The target is the copper chaperone PCu(A)C from Streptomycetaceae.

Target sequence: MTRRTTVLSSAVALAAALALTGCSSGGGEPELKVSGAYMPQPVMDIAGGFLTIKNTGGSADRLTSVTSTVSDDVTMHETKGQTMRRVESFDIPAGGELELARGGNHLMFMELKKKPKQGEKVSIELHFEKTGPIEVDVPVEVPNYNPQQR

Starting nanobody (numbered sequentially, not by an antibody scheme): ELQLVESGGGLVQAGGSLTVSCAASGFTFRINLMGWSRQAPGKERELVAAISSDGITAYADTVKGRFTISRDNAKNTLYLQMNSLKPEDTAMYYCAAANYTDTVITVDTFKYWGQGTQVTVSG

Folding the sequences together gives this model.
Amino acid sequence: MTRRTTVLSSAVALAAALALTGCSSGGGEPELKVSGAYMPQPVMDIAGGFLTIKNTGGSADRLTSVTSTVSDDVTMHETKGQTMRRVESFDIPAGGELELARGGNHLMFMELKKKPKQGEKVSIELHFEKTGPIEVDVPVEVPNYNPQQR
Amino acid sequence: ELQLVESGGGLVQAGGSLTVSCAASGFTFRINLMGWSRQAPGKERELVAAISSDGITAYADTVKGRFTISRDNAKNTLYLQMNSLKPEDTAMYYCAAANYTDTVITVDTFKYWGQGTQVTVSG
């Protein structure tokens, strides 16, 4: 039987080539879950925004922008020590999380078109490097709300 | 001891301009969220303007476009430039400081207040 093991030899070579090709792909995809979103009720034309993004997937992702109907200018800010600065993105490590909290990394909603009130929700859209956009309804909380403080 | 001392208030005609200042001491001025509030006779105190440690500004709708908040971290001084003044801007103006560095601006954010400087707009 001349056809007996030509398939096995080709299969082993193809399997080895496929295994090498498979090694060039990253781990699993990012798997993002957003939780703990809130906005303290603004009293002026700017608001803060806070949330957590957990990544249970095998690949890192990156938050690259945030859009909202209440502001055309939503910016991302990091806090290191006592210094704040605007950043263009936030990393979301594989198997880790991004936490935006009062006194830490945060969102700023600049030039508010309307000042949302406690009990309302603000719709935002999170944009990522790898994951498709995620829409979040952000509850507007009392001005001194801080779930990270006891 | 934290102190906030306002100055520069006075009487000004409607349509005029005035700058009020706040000298700050007893804390690390450059890292604090700072602001101005005002209280007119018979009214509740309202926030007017705020400025973060890195210079991000916010304004109440009633003053936006007419007032400019600024800070000089080298002199530990906060400013409010008030233009196109109206009689309804008549109030005691208070310097305010938060006791933390985030930029979330709410009625509860500011814990420390000066004694105020009176601005009276006639006409």

All structures and binding effects here are predicted by computation, not measured at the bench.

## Candidate 1: Ala58Val

The binder's Ala58, in CDR2, rests against target Met44 and Ile46. Swapping it for valine is a predicted regression from the parent, here the starting design. No reliable pose emerges, but the branched side chain may simply lack room.

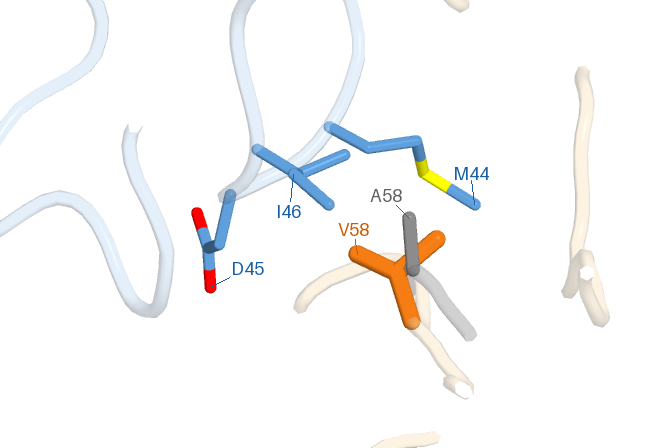
Ala58Val beside target Met44, Asp45 and Ile46, with the old side chain gray, the new one orange and target residues blue. These views use one predicted model apiece and draw its polar contacts as dashes; some don't hold up in repeat predictions, and the text doesn't count them.

## Candidate 2: Tyr59Arg

Tyr59, also in CDR2, hydrogen-bonds through its backbone to target Asp45. With arginine, the binder is predicted to be tighter than the parent. Arg59 keeps those bonds and adds packing and a salt bridge with Asp45, although binder Lys64 stops packing there. The charge pairing probably explains the gain, and this becomes the parent.

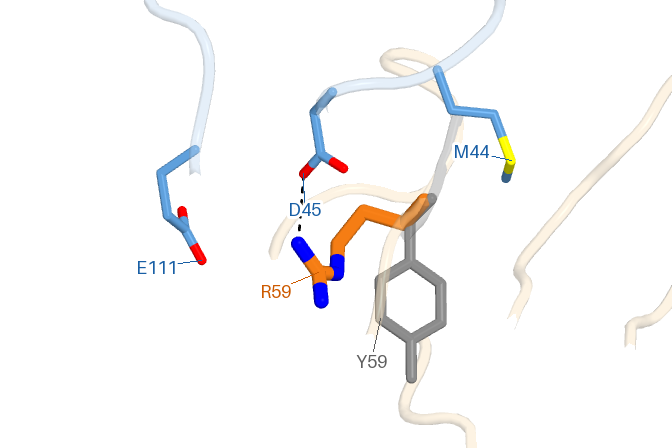
Tyr59Arg with target Met44, Asp45 and Glu111.

## Candidate 3: Ile56Thr + Ile105Leu

Ile56 in CDR2 touches target Met110, and Ile105 in CDR3 touches target Met44. In the model, this variant seems to bind less strongly than the parent. Both replacements keep their partners, while binder Arg59 loses its packing against target Asp45. Threonine may suit a greasy methionine less well, but this pair cannot separate the swaps.

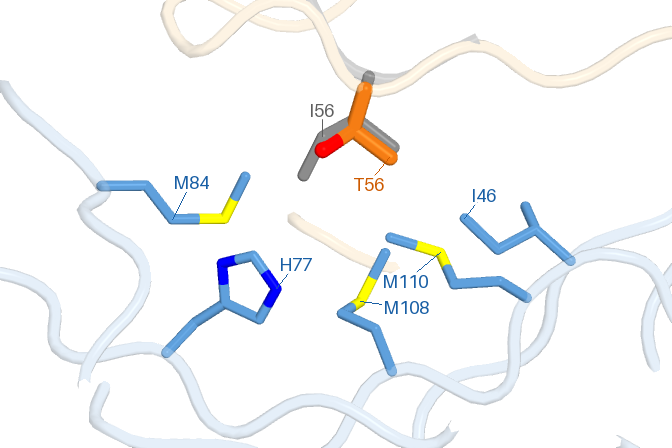
Ile56Thr with target Ile46, Met108 and Met110.

## Candidate 4: Val104Lys

Val104 in CDR3 nestles against target Pro40, Phe50 and Arg102. The swap is predicted to be strongly affinity-reducing. There is no trustworthy pose, but lysine would presumably put a positive charge on a hydrophobic patch, right beside an arginine.

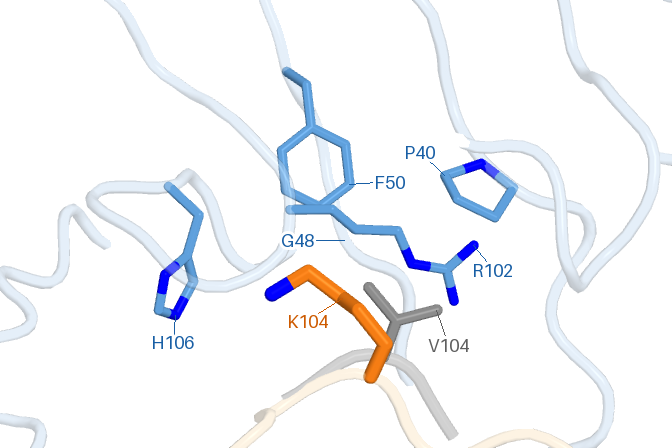
Val104Lys with target Pro40, Phe50 and Arg102.

## Candidate 5: Thr101Asn

Thr101 in CDR3 has no consistent contact with the target. The computed effect of asparagine, judged against the parent, is neutral. Asn101 only grazes target Gly103, probably too lightly to matter, and is not kept.

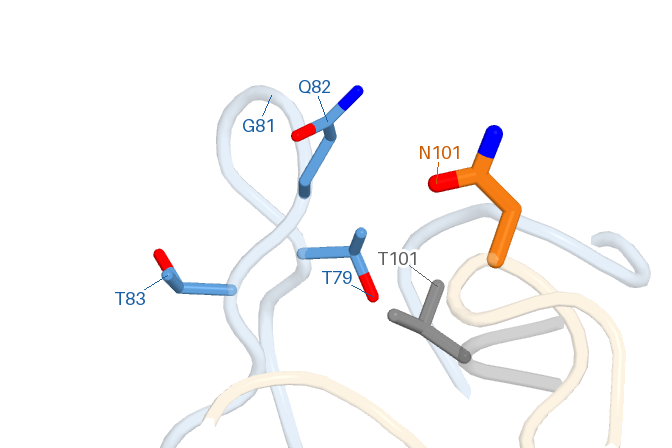
Thr101Asn with target Thr79, Gly81, Gln82 and Thr83.

## Candidate 6: Ile56Tyr + Thr106Phe

Ile56 lies against target Met110, and Thr106 in CDR3 against target Pro143. The pair is a predicted step back from the parent. Tyr56 keeps Met110 and adds target His77, while Phe106 shifts to target Pro40, Phe50 and Arg102. Binder Val104 already occupies that patch, so crowding is possible, though neither swap is isolated.

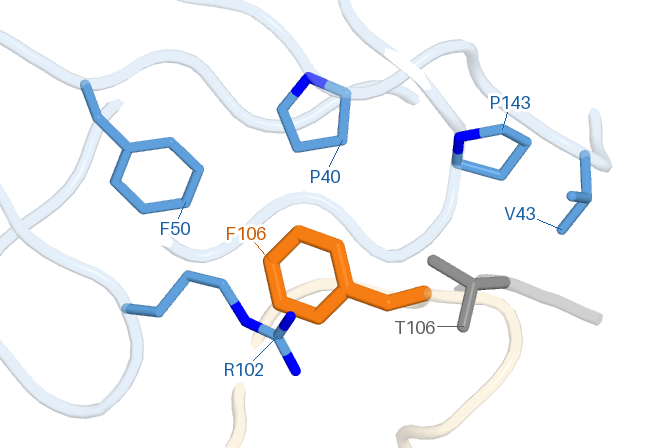
Thr106Phe with target Pro40, Phe50, Arg102 and Pro143.

## Candidate 7: Ile56Thr

Now Ile56, the partner of target Met110, changes alone. Modelled binding is looser than the parent's. Thr56 still reaches Met110 and binder Ile31 picks up target Thr83, but binder Arg59, Thr103 and Val104 lose packing with target Asp45, Met84 and Phe50, respectively. A smaller, polar residue apparently seats this surface less well.

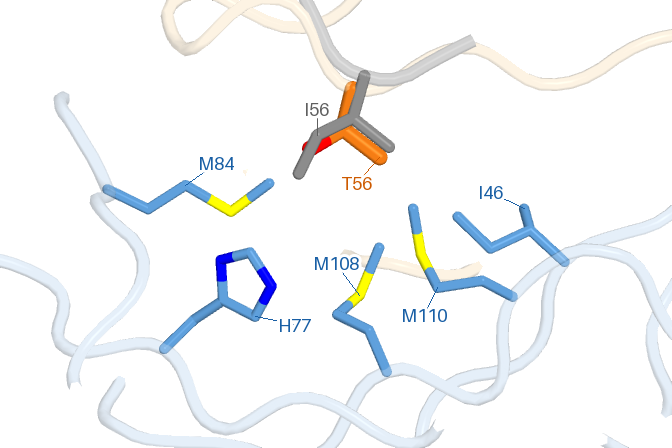
Ile56Thr with target His77, Met84, Met108 and Met110.

## Candidate 8: Asp54Pro + Arg59Leu

Asp54 in CDR2 touches target Met84, and Arg59 pairs with target Asp45. By prediction, this variant appears to bind less strongly than the parent. Pro54 still meets Met84, but Leu59 retains only backbone hydrogen bonding to Asp45. The lost salt bridge is a plausible cause, although proline may contribute.

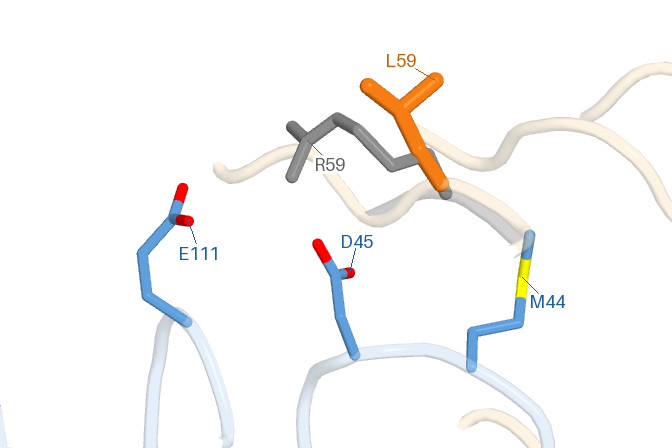
Arg59Leu with target Met44, Asp45 and Glu111.

## Candidate 9: Thr57Leu

Thr57 in CDR2 just brushes target Ile46. The swap is modelled as affinity-neutral and is not kept. Leu57 only skims target Asp45 and Ile46, while CDR3 trades some contacts for others. Binder Arg59 stops packing against Asp45 here too, so that loss alone need not be costly.

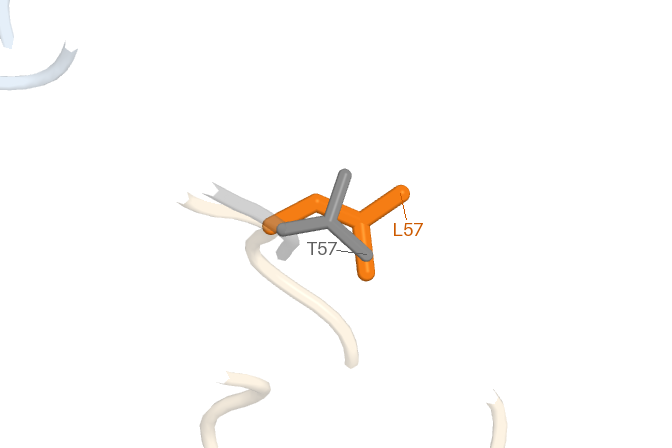
Thr57Leu, with no target residue near enough to draw.

## Candidate 10: Asn99Gly + Ile105Gly

In CDR3, Asn99 has no lasting target contact, and Ile105 leans on target Met44. The binder is expected to be on par with the parent, which stays. Gly99 remains uninvolved, and Gly105 lightly touches target Ile46, Ala47 and Gly48. Binder Val104 exchanges target Phe50 for Ile46 and Met108, so the loop may compensate by resettling.

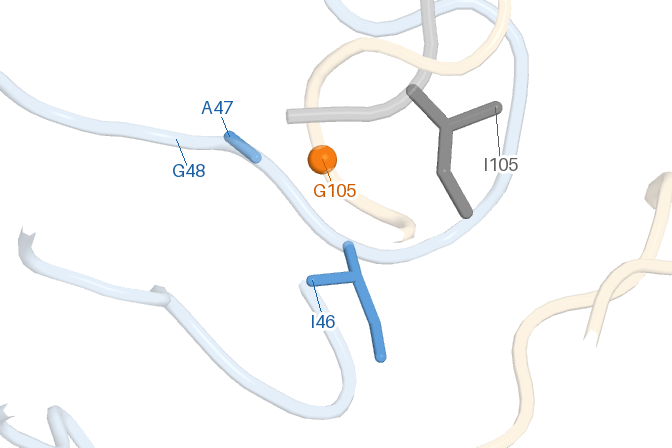
Ile105Gly, with the old binder laid onto the new pose, near target Ile46, Ala47 and Gly48.

## Candidate 11: Ala50Ile + Ala58Ile

Ala50 in CDR2 hardly reaches target Met44, while Ala58 sits against both Met44 and Ile46. Judged against the parent, the predicted effect is a large reduction in binding. No dependable pose results. Excess bulk around Met44 would fit the Ala58Val result, but each swap's share is unknown.

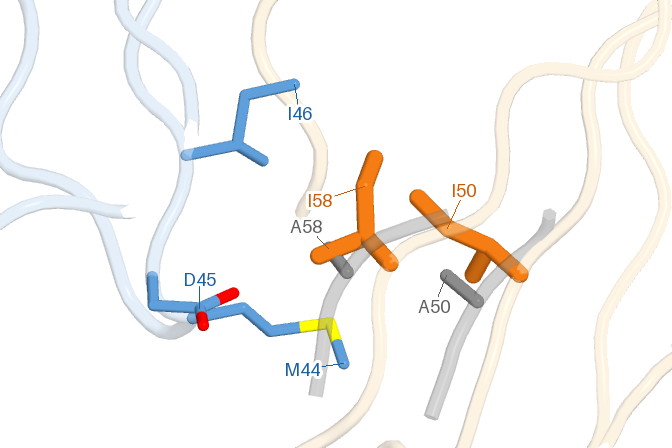
Ala50Ile + Ala58Ile with target Met44, Asp45 and Ile46.

## Candidate 12: Arg59Pro

Arg59 holds target Asp45 through both backbone and side chain. Proline gives a computed regression from the parent. Pro59 merely grazes target Met44, and binder Asp61 ends up near the like-charged Asp45. Proline has neither a backbone NH nor a positive charge, which likely explains the loss.

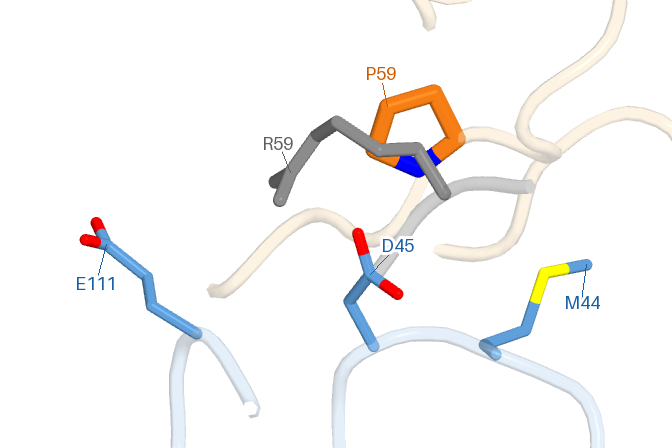
Arg59Pro with target Met44, Asp45 and Glu111.

## Candidate 13: Ser52Gly

Ser52 in CDR2 makes glancing contact with target Met84. The binder is predicted to be looser than the parent. Gly52 has no consistent partner, and binder Arg59 loses packing against target Asp45. These small changes don't clearly explain the result.

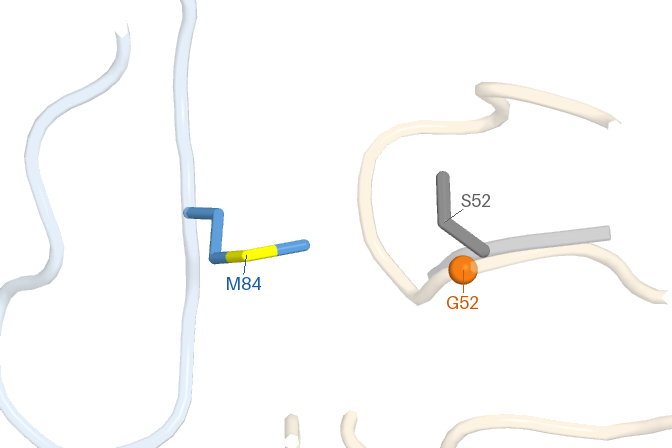
Ser52Gly with target Met84.

## Candidate 14: Thr103Trp

Thr103 in CDR3 contacts target Met84 and His106. In the model, the tryptophan variant seems to bind more strongly than the parent. Trp103 spans target Ile46, Met84 and Met108, and its broad ring probably covers this hydrophobic surface better. Binder Asp102 also gains packing with target Arg102 and Gly103, plus a hydrogen bond to the Gly103 backbone. The parent now carries Tyr59Arg + Thr103Trp.

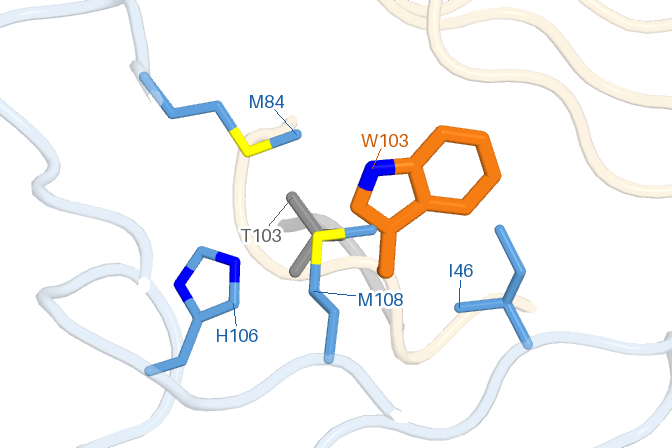
Thr103Trp with target Ile46, Met84, His106 and Met108.

## Candidate 15: Arg59Glu + Thr101Ser

Arg59 bridges to target Asp45, and Thr101 now brushes target Met84 and His106. The pair is predicted to be sharply affinity-reducing. Glu59 loses the salt bridge and the backbone bonds, while Ser101 only skims target Gly103. Repulsion from Asp45 is the likeliest cause, although Arg59Glu is not tested alone.

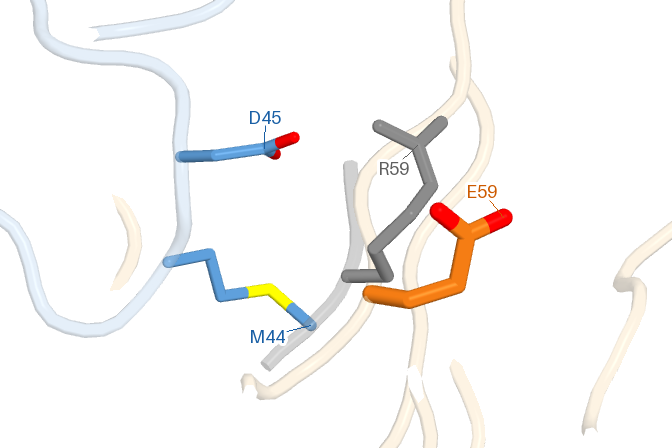
Arg59Glu with target Met44 and Asp45.

## Candidate 16: Ala58Leu

Ala58 still rests on target Met44 and Ile46. The computed effect of leucine, relative to the parent, is a large drop in binding. As with valine and isoleucine here, no reliable pose appears, suggesting that the space cannot take a larger side chain.

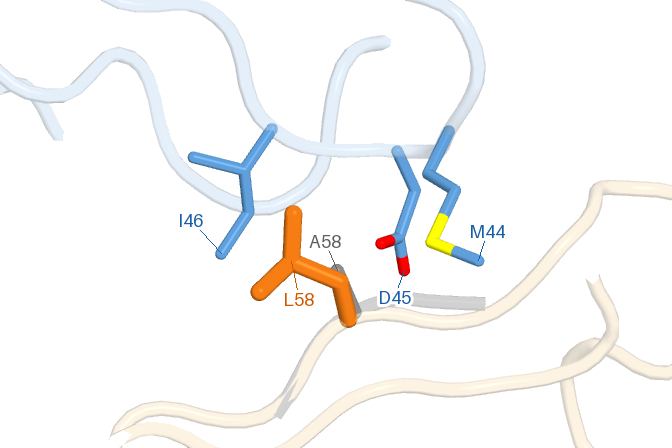
Ala58Leu with target Met44, Asp45 and Ile46.

## Candidate 17: Ala58Gly + Tyr100Leu

Ala58 contacts target Met44 and Ile46, whereas Tyr100 in CDR3 has no regular target partner. Together the swaps are a large predicted improvement on the parent, and both are kept. Gly58 lightly touches target Met44, Asp45 and Ile46, and Leu100 settles against target Met84. Binder Ala50 now packs against Met44, while binder Thr101 and Trp103 gain backbone hydrogen bonds to target Thr79 and Gly48, respectively. Glycine may let CDR2 sit closer while leucine adds hydrophobic contact, but neither can be credited alone.

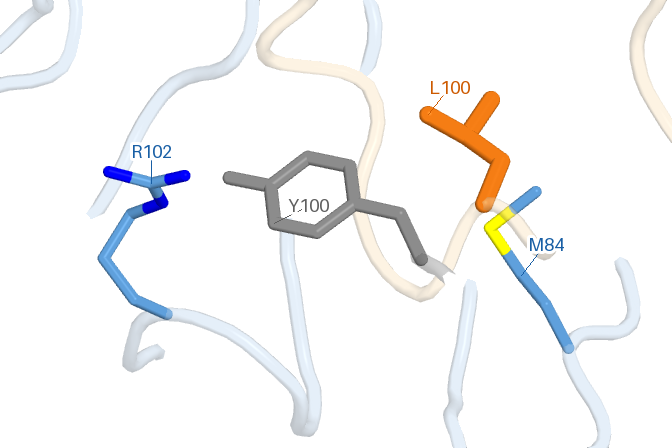
Tyr100Leu with target Met84 and Arg102.

## What this target wants

The best design carries Ala58Gly + Tyr59Arg + Tyr100Leu + Thr103Trp. It is predicted to bind far better than the start, with a confidently modelled interface.

Final sequence: ELQLVESGGGLVQAGGSLTVSCAASGFTFRINLMGWSRQAPGKERELVAAISSDGITGRADTVKGRFTISRDNAKNTLYLQMNSLKPEDTAMYYCAAANLTDWVITVDTFKYWGQGTQVTVSG

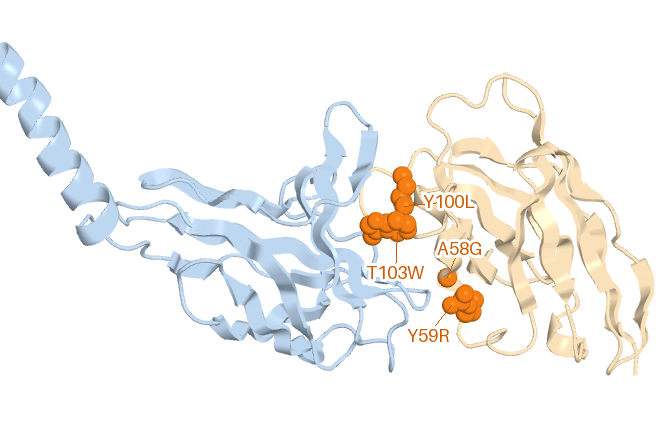
The final complex, with the target pale blue, the binder pale orange and the changed side chains as orange spheres.

In CDR2, the predictions favor arginine at 59, gripping target Asp45 by charge and backbone bonds. They also favor a tiny residue at 58 and isoleucine at 56, against target Met108 and Met110. The binder's framework lends support, with Leu47 on target Met44 and Asp61 paired with target Lys115.

In CDR3, they favor a large aromatic at 103 across target Ile46, Met84 and Met108, and a hydrophobic residue such as valine at 104 by target Pro40 and Phe50. Binder Asp102 supplies a salt bridge to target Arg102. Leucine at 100 suits target Met84, though it is only tested alongside Gly58.

The predictions argue against bulk at binder position 58, proline or probably an acid at 59, lysine at 104, threonine at 56 and glycine at 52.